# Antibody Replacements Against N Utilization Substance Protein B

The target is N utilization substance protein B from *Lihuaxuella thermophila*, possibly a single domain of it.

Target sequence: MMSRRTARETAIQTLYQMEFHPEDNDAVIRERGAGLKGPDHTFFLQLVEGVKNHTALIDSVIGRFLKAGWSVERLSSVDRAILRLSVSCSL

Starting antibody, VH and VL, each chain numbered sequentially as shown: VH: EVKLQESGPSLVKPSQTLSLTCSVTGDSNTKTNWSWIRQFPGNRLEYMGFVLYMGRAYYNPSLKSRISITRDTSKNQYYLDLNSVTTEDTAVYYCANGARSYWGQGTTVTVSS VL: DIELTQSPATLSVTPGNSVSISCRASQSDSKSFDPPDYFWYQQKSHESPRLLIKYGKTRGSGIPSRFSGSGSGTDFTLSINSVETEDLAVYFCQQQYGSIFTFGGGTKLEIK

Co-folded model of the target and the binder:
Amino acid sequence: MMSRRTARETAIQTLYQMEFHPEDNDAVIRERGAGLKGPDHTFFLQLVEGVKNHTALIDSVIGRFLKAGWSVERLSSVDRAILRLSVSCSL
Amino acid sequence: EVKLQESGPSLVKPSQTLSLTCSVTGDSNTKTNWSWIRQFPGNRLEYMGFVLYMGRAYYNPSLKSRISITRDTSKNQYYLDLNSVTTEDTAVYYCANGARSYWGQGTTVTVSS
Amino acid sequence: DIELTQSPATLSVTPGNSVSISCRASQSDSKSFDPPDYFWYQQKSHESPRLLIKYGKTRGSGIPSRFSGSGSGTDFTLSINSVETEDLAVYFCQQQYGSIFTFGGGTKLEIK
């Protein structure tokens, strides 16, 4: 329970940082996940890679739920990271 | 070999808008961010801001309403506009990728009457 | 407001000896969604800055192993083991705190 929450929080932080370092995603994932061990690290990778591998689909889904005049690129980077993980887990 | 080249005026009068272009050539990832950084006389560096590959820009709060960073992905060009310049804006202006692993050569801009 | 203090401002070293350059972030109270990251750059005369260290300790591409980064919290260090004459440059630290990037004031490394 506690380790799953920590892995999820780390995943959101990692997704947020990946936006600022798009050329270096593998290094960001490695550095941010380094403190997680065993099943927590595995769960963290599943979360982050799930979003990374399906970002276009996930963003399309997010865009359908936004208010008129809003788009995924108008979201804050924090909100985008949270929404991307939430939508990815619902698929 | 990603290459970045800044271009624009070398002399701008106070109160005008400084407009610079960063042209990017070479095999590059379509998902990258682009930054503007300047270096004042005396070597101090200031990160001015960046634009995400999706179009959202983030700016140094010290420059807040004076700065605009935009892009034209069809030309692979990135733009800096800095409004209402003063002599304090005299600097070398660099563009760089989001990871800052590639930098332009820099362009010197002097703000003077 | 985060301030970065780099020390010393100037170092003078004999080739073959080792040096350390310190960077300290002020404890400006801001609850961060995400912890800060740290970077180090080298700038030789008449050149653009060159990324040396990213994410506190990861060397950039093509950076010699004599350069290393360390530290935690608000204190981070660039170490140069066995300084070479081509290491004559100004060195800058940088902190990323969310979308805010801040440079240190620089350290000039001189070769005796």
């Amino acid at each position: 329970m506690m380790s799953r929450r920590t892995a999820r929080e780390t995943a959101i932080q990692t997704l947020y940082q990946m936006e600022f370092h798009p050329e270096d995603n593998d290094a960001v994932i490695r550095e941010r996940g380094a403190g997680l061990k065993g099943p927590d690290h595995t769960f963290f990778l599943q979360l982050v890679e799930g979003v990374k591998n399906h970002t276009a689909l996930i963003d399309s889904v997010i865009g359908r739920f936004l208010k008129a005049g809003w788009s995924v690129e108008r979201l804050s980077s924090v909100d985008r990271a949270i929404l991307r993980l939430s939508v990815s887990c619902s698929l | 070999e990603v290459k970045l080249q800044e271009s624009g005026p070398s002399l701008v009068k106070p109160s005008q808008t400084l407009s610079l272009t960063c042209s990017v050539t070479g095999d590059s990832n379509t998902k990258t961010n682009w930054s503007w950084i300047r270096q004042f006389p005396g070597n101090r560096l200031e990160y001015m801001g960046f634009v995400l590959y999706m179009g959202r820009a983030y700016y140094n709060p010290s420059l807040k309403s004076r700065i605009s960073i935009t892009r034209d992905t069809s030309k692979n060009q990135y733009y800096l506009d800095l409004n209402s310049v003063t002599t304090e804006d005299t600097a070398v202006y660099y563009c760089a990728n989001g990871a800052r692993s590639y930098w332009g050569q820099g362009t010197t801009v002097t703000v003077s009457s | 407001d985060i301030e970065l203090t780099q020390s010393p401002a100037t170092l003078s070293v004999t080739p073959g000896n080792s040096v350390s350059i310190s960077c300290r972030a002020s404890q400006s109270d801001s609850k961060s969604f995400d912890p800060p990251d740290y970077f180090w750059y080298q700038q030789k005369s008449h050149e653009s800055p060159r990324l040396l260290i990213k994410y506190g300790k990861t060397r950039g591409s093509g950076i010699p192993s004599r350069f290393s980064g360390s530290g935690s919290g608000t204190d981070f260090t660039l170490s140069i083991n066995s300084v070479e004459t081509e290491d004559l440059a100004v060195y800058f630290c940088q902190q990323q705190y969310g979308s805010i990037f801040t440079f240190g004031g620089g350290t000039k490394l001189e070769i005796k």

Structures and binding effects alike are computed estimates; no experiment has tested them.

## VL Phe33→Gly/VL Asp34→Arg

Where does the variant with VL Phe33→Gly/VL Asp34→Arg stand relative to the parent, here the starting antibody, in binding the target?

Far behind the parent, by prediction. Both residues sit in CDR-L1. Phe33 lies against target Ile12, Gln13, Tyr16 and Val78, and its backbone hydrogen-bonds to Gln13; Gly33 keeps no lasting contact. Asp34 pairs its negative charge with target Arg32, whereas Arg34 brings a second positive charge near it, though a hydrogen bond to Gln17 survives. Lost nonpolar contact and charge repulsion together probably explain the drop, but their shares can't be separated. The parent is unchanged.

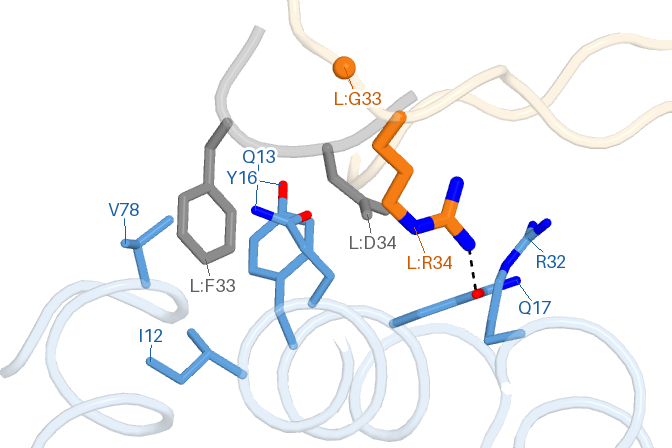
Close-up of VL Phe33→Gly and VL Asp34→Arg, old side chains gray and new ones orange, with target Ile12, Gln13, Tyr16, Gln17, Arg32 and Val78 in blue. In every panel, a dashed line is a polar contact in that particular model; the discussion ignores those that don't recur across predictions.

## VH Ala99→Val/VL Phe33→Thr

Imagine a version of the parent that differs only by VH Ala99→Val/VL Phe33→Thr. How would its affinity for the target compare?

Much lower affinity is predicted. In the parent, VH Ala99, in CDR-H3, only grazes target Glu23, while VL Phe33 fills the contacts with Ile12, Gln13, Tyr16 and Val78 described above. The variant's modelled interface is too uncertain to read new contacts from. Thr is smaller than Phe and has no ring, so it would probably cover those residues poorly, but Val99 may also contribute. The starting antibody remains the parent.

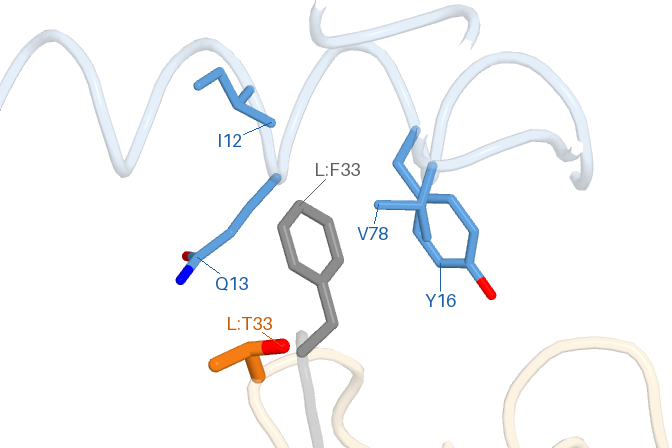
Close-up of VL Phe33→Thr, with target Ile12, Gln13, Tyr16 and Val78 drawn.

## VH Ala57→Glu/VH Ala99→Ser/VL Asp34→His

What is the expected outcome of VH Ala57→Glu/VH Ala99→Ser/VL Asp34→His for complex formation with the target?

Complex formation is predicted to be favoured over the parent. Position 57, in CDR-H2, has no lasting target contact before or after, and position 99 merely grazes Glu23 either way. The visible change is at VL position 34: Asp34's salt bridge with target Arg32 gives way to a hydrogen bond from His34, which also rests against Gln13, Tyr16, Gln17 and Arg32. The broader contact of the His ring may help, but the three replacements were not separated. All three are carried forward in the new parent.

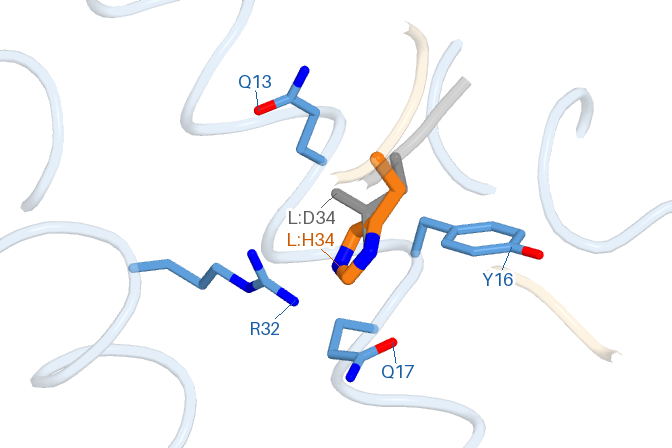
Close-up of VL Asp34→His, with target Gln13, Tyr16, Gln17 and Arg32 drawn.

## VL Asp37→Tyr

Is VL Asp37→Tyr bad news for the binding of the antibody?

Neither good nor bad: predicted binding is about the same as the parent's. In this parent, CDR-L1 residue Asp37 hydrogen-bonds to target Gln17. Tyr37 instead lies against Gln17, His21, Glu31 and Arg32 and hydrogen-bonds to Glu31 and Arg32. Nearby, VL Phe33 loses its backbone hydrogen bond to Gln13, and His34 loses its contacts with Gln13 and Gln17. New contacts at one residue are perhaps offset by losses at its neighbours. The parent keeps Asp37.

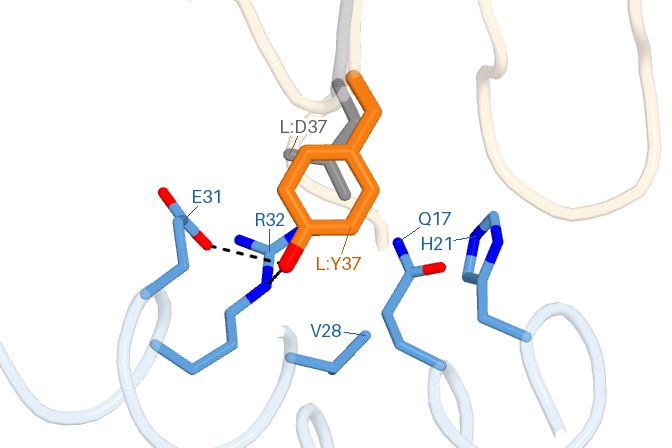
Close-up of VL Asp37→Tyr, with target Gln17, His21, Val28, Glu31 and Arg32 drawn.

## VL Gly98→Asn

Where does the VL Gly98→Asn variant stand relative to the parent in binding the target?

About level, according to the prediction. This CDR-L3 position touches target Tyr16 and Phe20 only lightly, and Asn98 does no more. Elsewhere, VH Ser99 gains contact with Glu23 while VL His34 loses contact with Gln17. With so little touching the target at position 98 itself, a small effect is unsurprising. Gly98 stays in the parent.

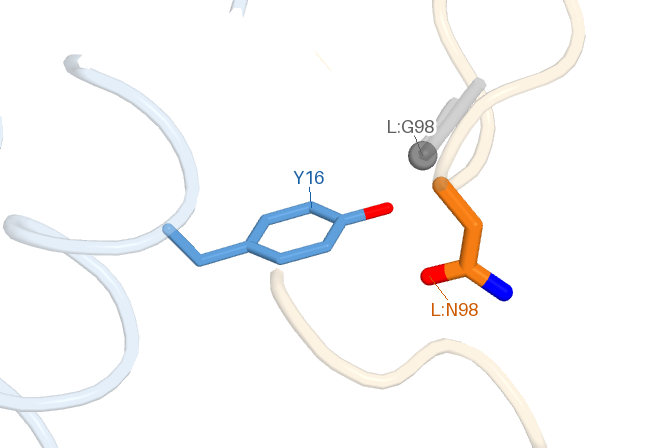
Close-up of VL Gly98→Asn, with target Tyr16 drawn.

## VH Ser99→Asn/VL Lys54→His/VL Gly98→Phe

Suppose the parent is altered only by VH Ser99→Asn/VL Lys54→His/VL Gly98→Phe. How would its affinity compare?

Much lower affinity is predicted, even though new contacts appear. VH Asn99 reaches target Glu23 and Asp24, hydrogen-bonding to the latter, and VL Phe98 now rests against Tyr16. VL Lys54, a framework residue, has a salt bridge with Asp24; His54 keeps only a hydrogen bond. Losing that charge pairing is a plausible cost, but the trial doesn't isolate it. None of the three is kept.

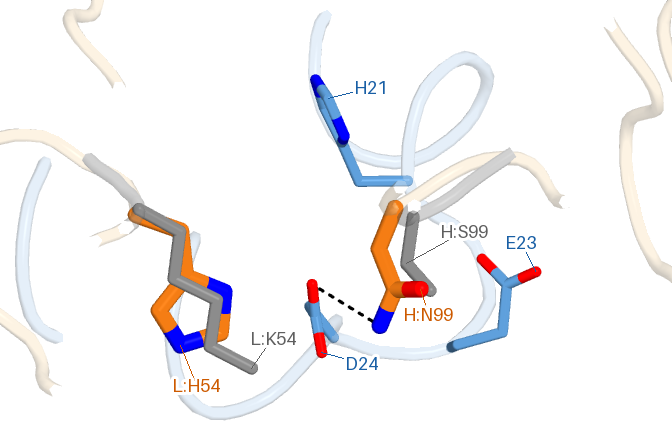
Close-up of VH Ser99→Asn and VL Lys54→His, with target His21, Glu23 and Asp24 drawn.

## VL Phe39→Thr

What does VL Phe39→Thr do to complex formation with the target?

Complex formation is predicted to be disfavoured. Phe39, in CDR-L1, lies against target His21, in the loop between helices. Thr39 makes no lasting contact. As this is the only replacement, the loss can be assigned to it: the small, partly polar side chain probably can't replace the aromatic surface beside His21. The parent retains Phe39.

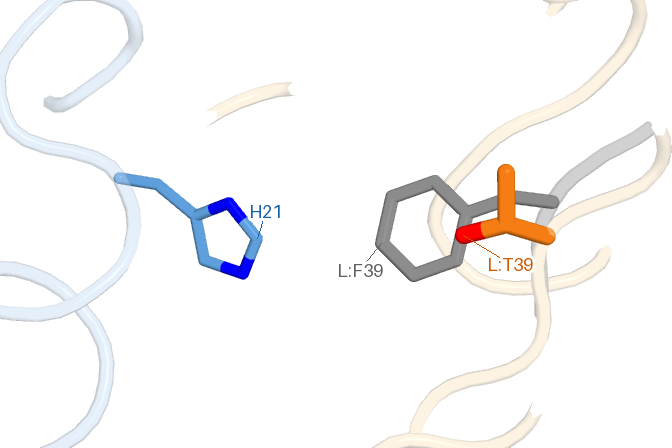
Close-up of VL Phe39→Thr, with target His21 drawn.

## VH Lys31→Arg/VH Leu52→Lys/VL Phe39→Leu

Is VH Lys31→Arg/VH Leu52→Lys/VL Phe39→Leu bad news for binding?

Yes, it is predicted to be bad news: binding is weaker than the parent's. VH position 31, in CDR-H1, grazes target Pro22 with either residue. In CDR-H2, Leu52 lightly touches Glu19, Phe20, Ser77 and Arg80; Lys52 forms a salt bridge with Glu19 but puts its positive charge near Arg80. VL Leu39, like Thr39 before it, loses the contact with His21. That shared loss may well contribute, though three replacements came together. The parent is unchanged.

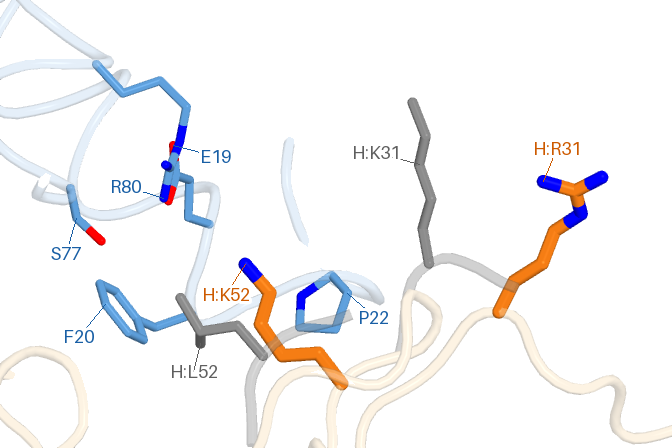
Close-up of VH Lys31→Arg and VH Leu52→Lys, with target Glu19, Phe20, Pro22, Ser77 and Arg80 drawn.

## VH Phe50→Asn/VH Arg100→Met

Where would VH Phe50→Asn/VH Arg100→Met put the antibody relative to the parent?

Ahead of the parent, by prediction. Yet the replaced residues touch the target less. VH Phe50, in CDR-H2, rests against target Phe20, which Asn50 only grazes; Arg100, in CDR-H3, lightly touches His21, and Met100 has no lasting contact. Elsewhere, VL Pro35 gains contact with Gln13 and VL Phe101 with Phe20, while VL His34 loses Gln13, Gln17 and Arg32. These mixed changes don't clearly explain the gain. Both replacements join the parent.

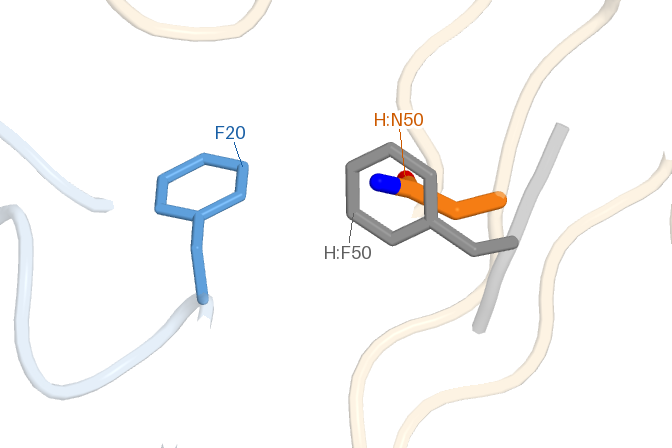
Close-up of VH Phe50→Asn, with target Phe20 drawn.

## VH Gly98→Trp/VL Phe33→Gln/VL Ser99→Tyr

Imagine the parent changed only by VH Gly98→Trp/VL Phe33→Gln/VL Ser99→Tyr. How would its affinity compare?

Much lower affinity is predicted. VH Trp98, in CDR-H3, grazes only target His21, despite its size. VL Tyr99, in CDR-L3, keeps Ser99's contact with Phe20 and backbone hydrogen bond to Tyr16. The clearest loss is at VL position 33: Phe33 covers Ile12, Gln13 and Val78, while Gln33 just brushes the last two. A polar side chain is probably a poor match for the nonpolar Ile12 and Val78, though the other replacements may also matter. The parent stands.

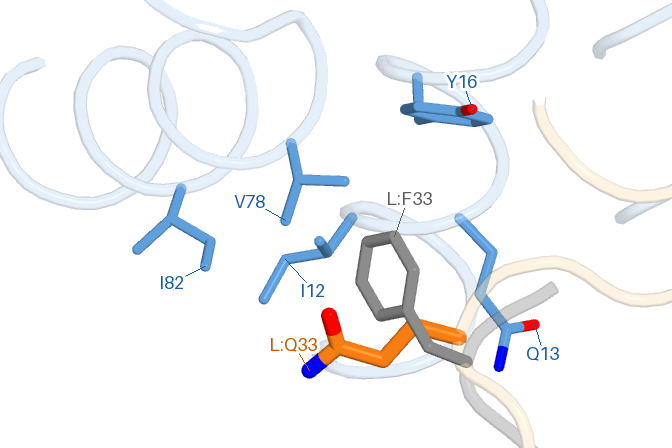
Close-up of VL Phe33→Gln, with target Ile12, Gln13, Tyr16, Val78 and Ile82 drawn.

## VH Ser99→Asp/VL Ser99→Ala

What is the expected effect of VH Ser99→Asp/VL Ser99→Ala on complex formation?

Complex formation is predicted to be disfavoured. The two positions share a number but lie on different chains. VL Ala99 keeps the backbone hydrogen bond to target Tyr16 and the contact with Phe20. VH Asp99, however, places a negative charge near target Glu23 and Asp24, both also negative. Repulsion there is the likelier reason, although the pair was tried only together. Both Ser residues remain.

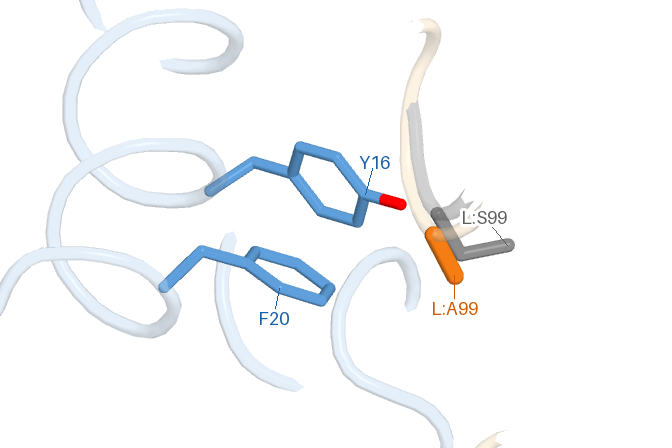
Close-up of VL Ser99→Ala, with target Tyr16 and Phe20 drawn.

## VL Tyr97→Val

Is VL Tyr97→Val bad news for the binding of the antibody?

No, it is predicted to be good news: binding is stronger than the parent's. Neither Tyr97 nor Val97, in CDR-L3, has lasting contact with the target. Nearby, VL Phe33 loses contact with Val78, and VL Pro35 loses its backbone hydrogen bond to Arg32. The contacts therefore don't explain the gain. Val97 is carried forward.

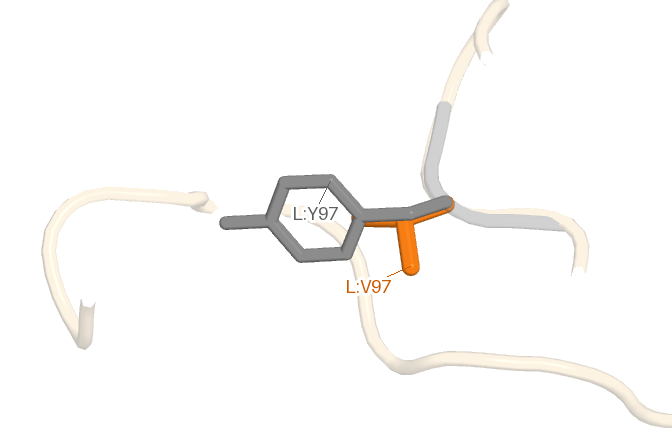
Close-up of VL Tyr97→Val, where no target residue is close enough to be drawn.

## VL Ser99→Ile

Where does the VL Ser99→Ile variant stand relative to the parent?

Behind the parent, by prediction. Ser99 makes a backbone hydrogen bond to target Tyr16 and rests against Phe20; Ile99 only grazes both. VH Ser99 gains contact and a hydrogen bond with Glu23, evidently without making up the difference. The bulkier Ile may not fit while preserving the backbone contact. The parent keeps VL Ser99.

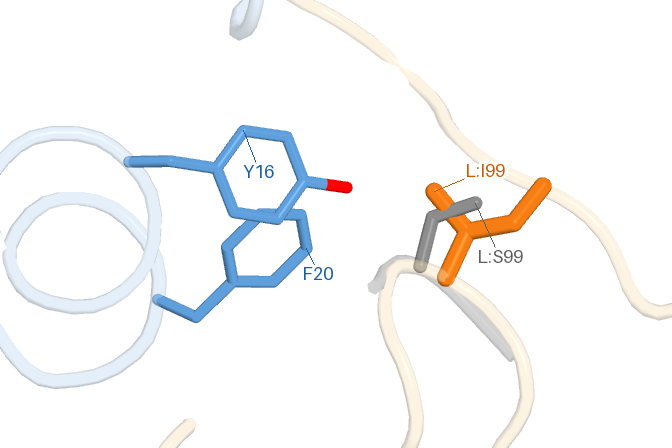
Close-up of VL Ser99→Ile, with target Tyr16 and Phe20 drawn.

## VH Tyr53→Gln/VL Asp37→Trp/VL Ser99→Asn

How would affinity compare if the parent carried VH Tyr53→Gln/VL Asp37→Trp/VL Ser99→Asn?

Lower affinity is predicted. VH Tyr53, in CDR-H2, lies against target Glu19 and Pro22; Gln53 barely reaches Pro22. VL Trp37 spreads over Gln17, His21, Val28, Glu31 and Arg32, but gives up Asp37's hydrogen bond to Gln17 and salt bridge with Arg32. VL Asn99 preserves Ser99's contacts. Lost aromatic surface at VH position 53 and lost charge pairing at VL position 37 are both possible causes. The parent is unchanged.

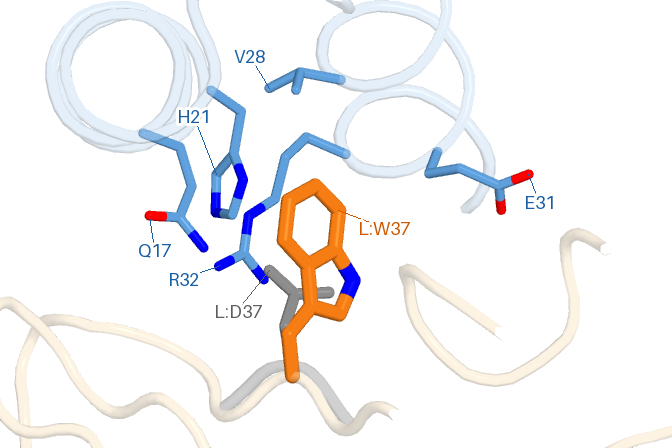
Close-up of VL Asp37→Trp, with target Gln17, His21, Val28, Glu31 and Arg32 drawn.

## VH Leu52→Phe/VL Phe101→Tyr

What does VH Leu52→Phe/VL Phe101→Tyr do to complex formation?

Complex formation is predicted to be disfavoured. VH Phe52 keeps Leu52's contact with target Phe20 and adds Glu19, and VL Tyr101, in CDR-L3, still rests against Phe20. The losses are next door: VH Asn33 leaves Pro22, and VH Tyr53 leaves both Glu19 and Pro22. The larger Phe52 ring may crowd these neighbours, but the pair was not separated. Neither replacement is kept.

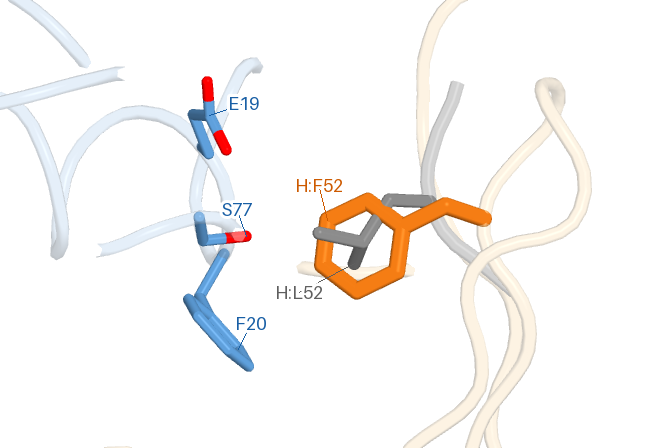
Close-up of VH Leu52→Phe, with target Glu19, Phe20 and Ser77 drawn.

## VL Phe33→Tyr/VL Gly98→Pro

Is VL Phe33→Tyr/VL Gly98→Pro bad news for binding?

Yes, very bad news by prediction. Tyr33 retains the contact with target Ile12 and the backbone hydrogen bond to Gln13, but no longer rests against Gln13. Pro98 gains contact with Tyr16, while VL Phe101 loses Phe20. Tyr's added polar hydroxyl may suit this partly nonpolar site less well, but Pro98 could equally be responsible. The parent stays as it was.

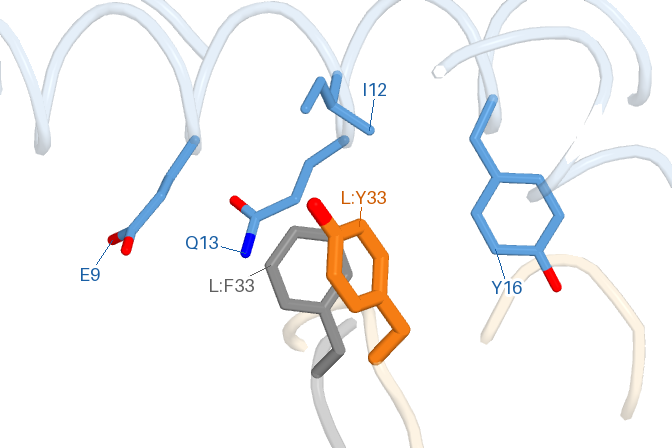
Close-up of VL Phe33→Tyr, with target Glu9, Ile12, Gln13 and Tyr16 drawn.

## The Final Antibody

The best design overall is the parent left by VL Tyr97→Val. It carries VH Phe50→Asn/VH Ala57→Glu/VH Ala99→Ser/VH Arg100→Met and VL Asp34→His/VL Tyr97→Val, and is predicted to bind far more strongly than the starting antibody.

Final sequence: VH: EVKLQESGPSLVKPSQTLSLTCSVTGDSNTKTNWSWIRQFPGNRLEYMGNVLYMGREYYNPSLKSRISITRDTSKNQYYLDLNSVTTEDTAVYYCANGSMSYWGQGTTVTVSS VL: DIELTQSPATLSVTPGNSVSISCRASQSDSKSFHPPDYFWYQQKSHESPRLLIKYGKTRGSGIPSRFSGSGSGTDFTLSINSVETEDLAVYFCQQQVGSIFTFGGGTKLEIK

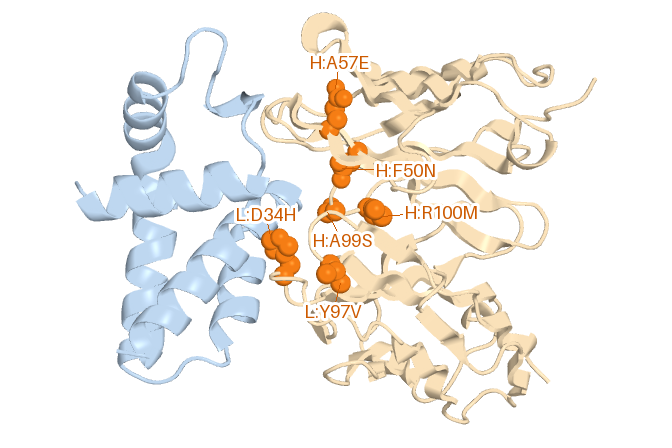
The whole final complex, target pale blue and antibody pale orange, with side chains that differ from the start shown as orange spheres.

## What This Target Wants From a Binder

The predictions favor an aromatic, nonpolar residue at VL position 33, against target Ile12 and Gln13. Gly, Thr, Gln and Tyr there all accompany large losses, though always alongside other replacements. Phe is also favored at VL position 39, beside His21: Thr alone weakens predicted binding, and Leu does no better in combination.

Charge should complement the target. VL Lys54 suits Asp24, and VL Asp37 suits Arg32, although Tyr37 is predicted to do equally well. At VL position 34, His appears in a favored combination and Arg, near Arg32, in a poor one. At VH position 99, small, uncharged Ser is the safer choice; Asp faces target Glu23 and Asp24.

VL position 99 favors Ser, whose backbone bonds to Tyr16; Ile alone disrupts this. In VH, Leu52 and Tyr53 cover Phe20, Glu19 and Pro22, and the replacements tried there came only in weaker combinations. VL position 98 tolerates Asn, while Phe and Pro appear only in much weaker variants.

Finally, contact alone is an incomplete guide: VL Val97 improves the prediction without touching the target, and several variants that gain contacts still fall behind.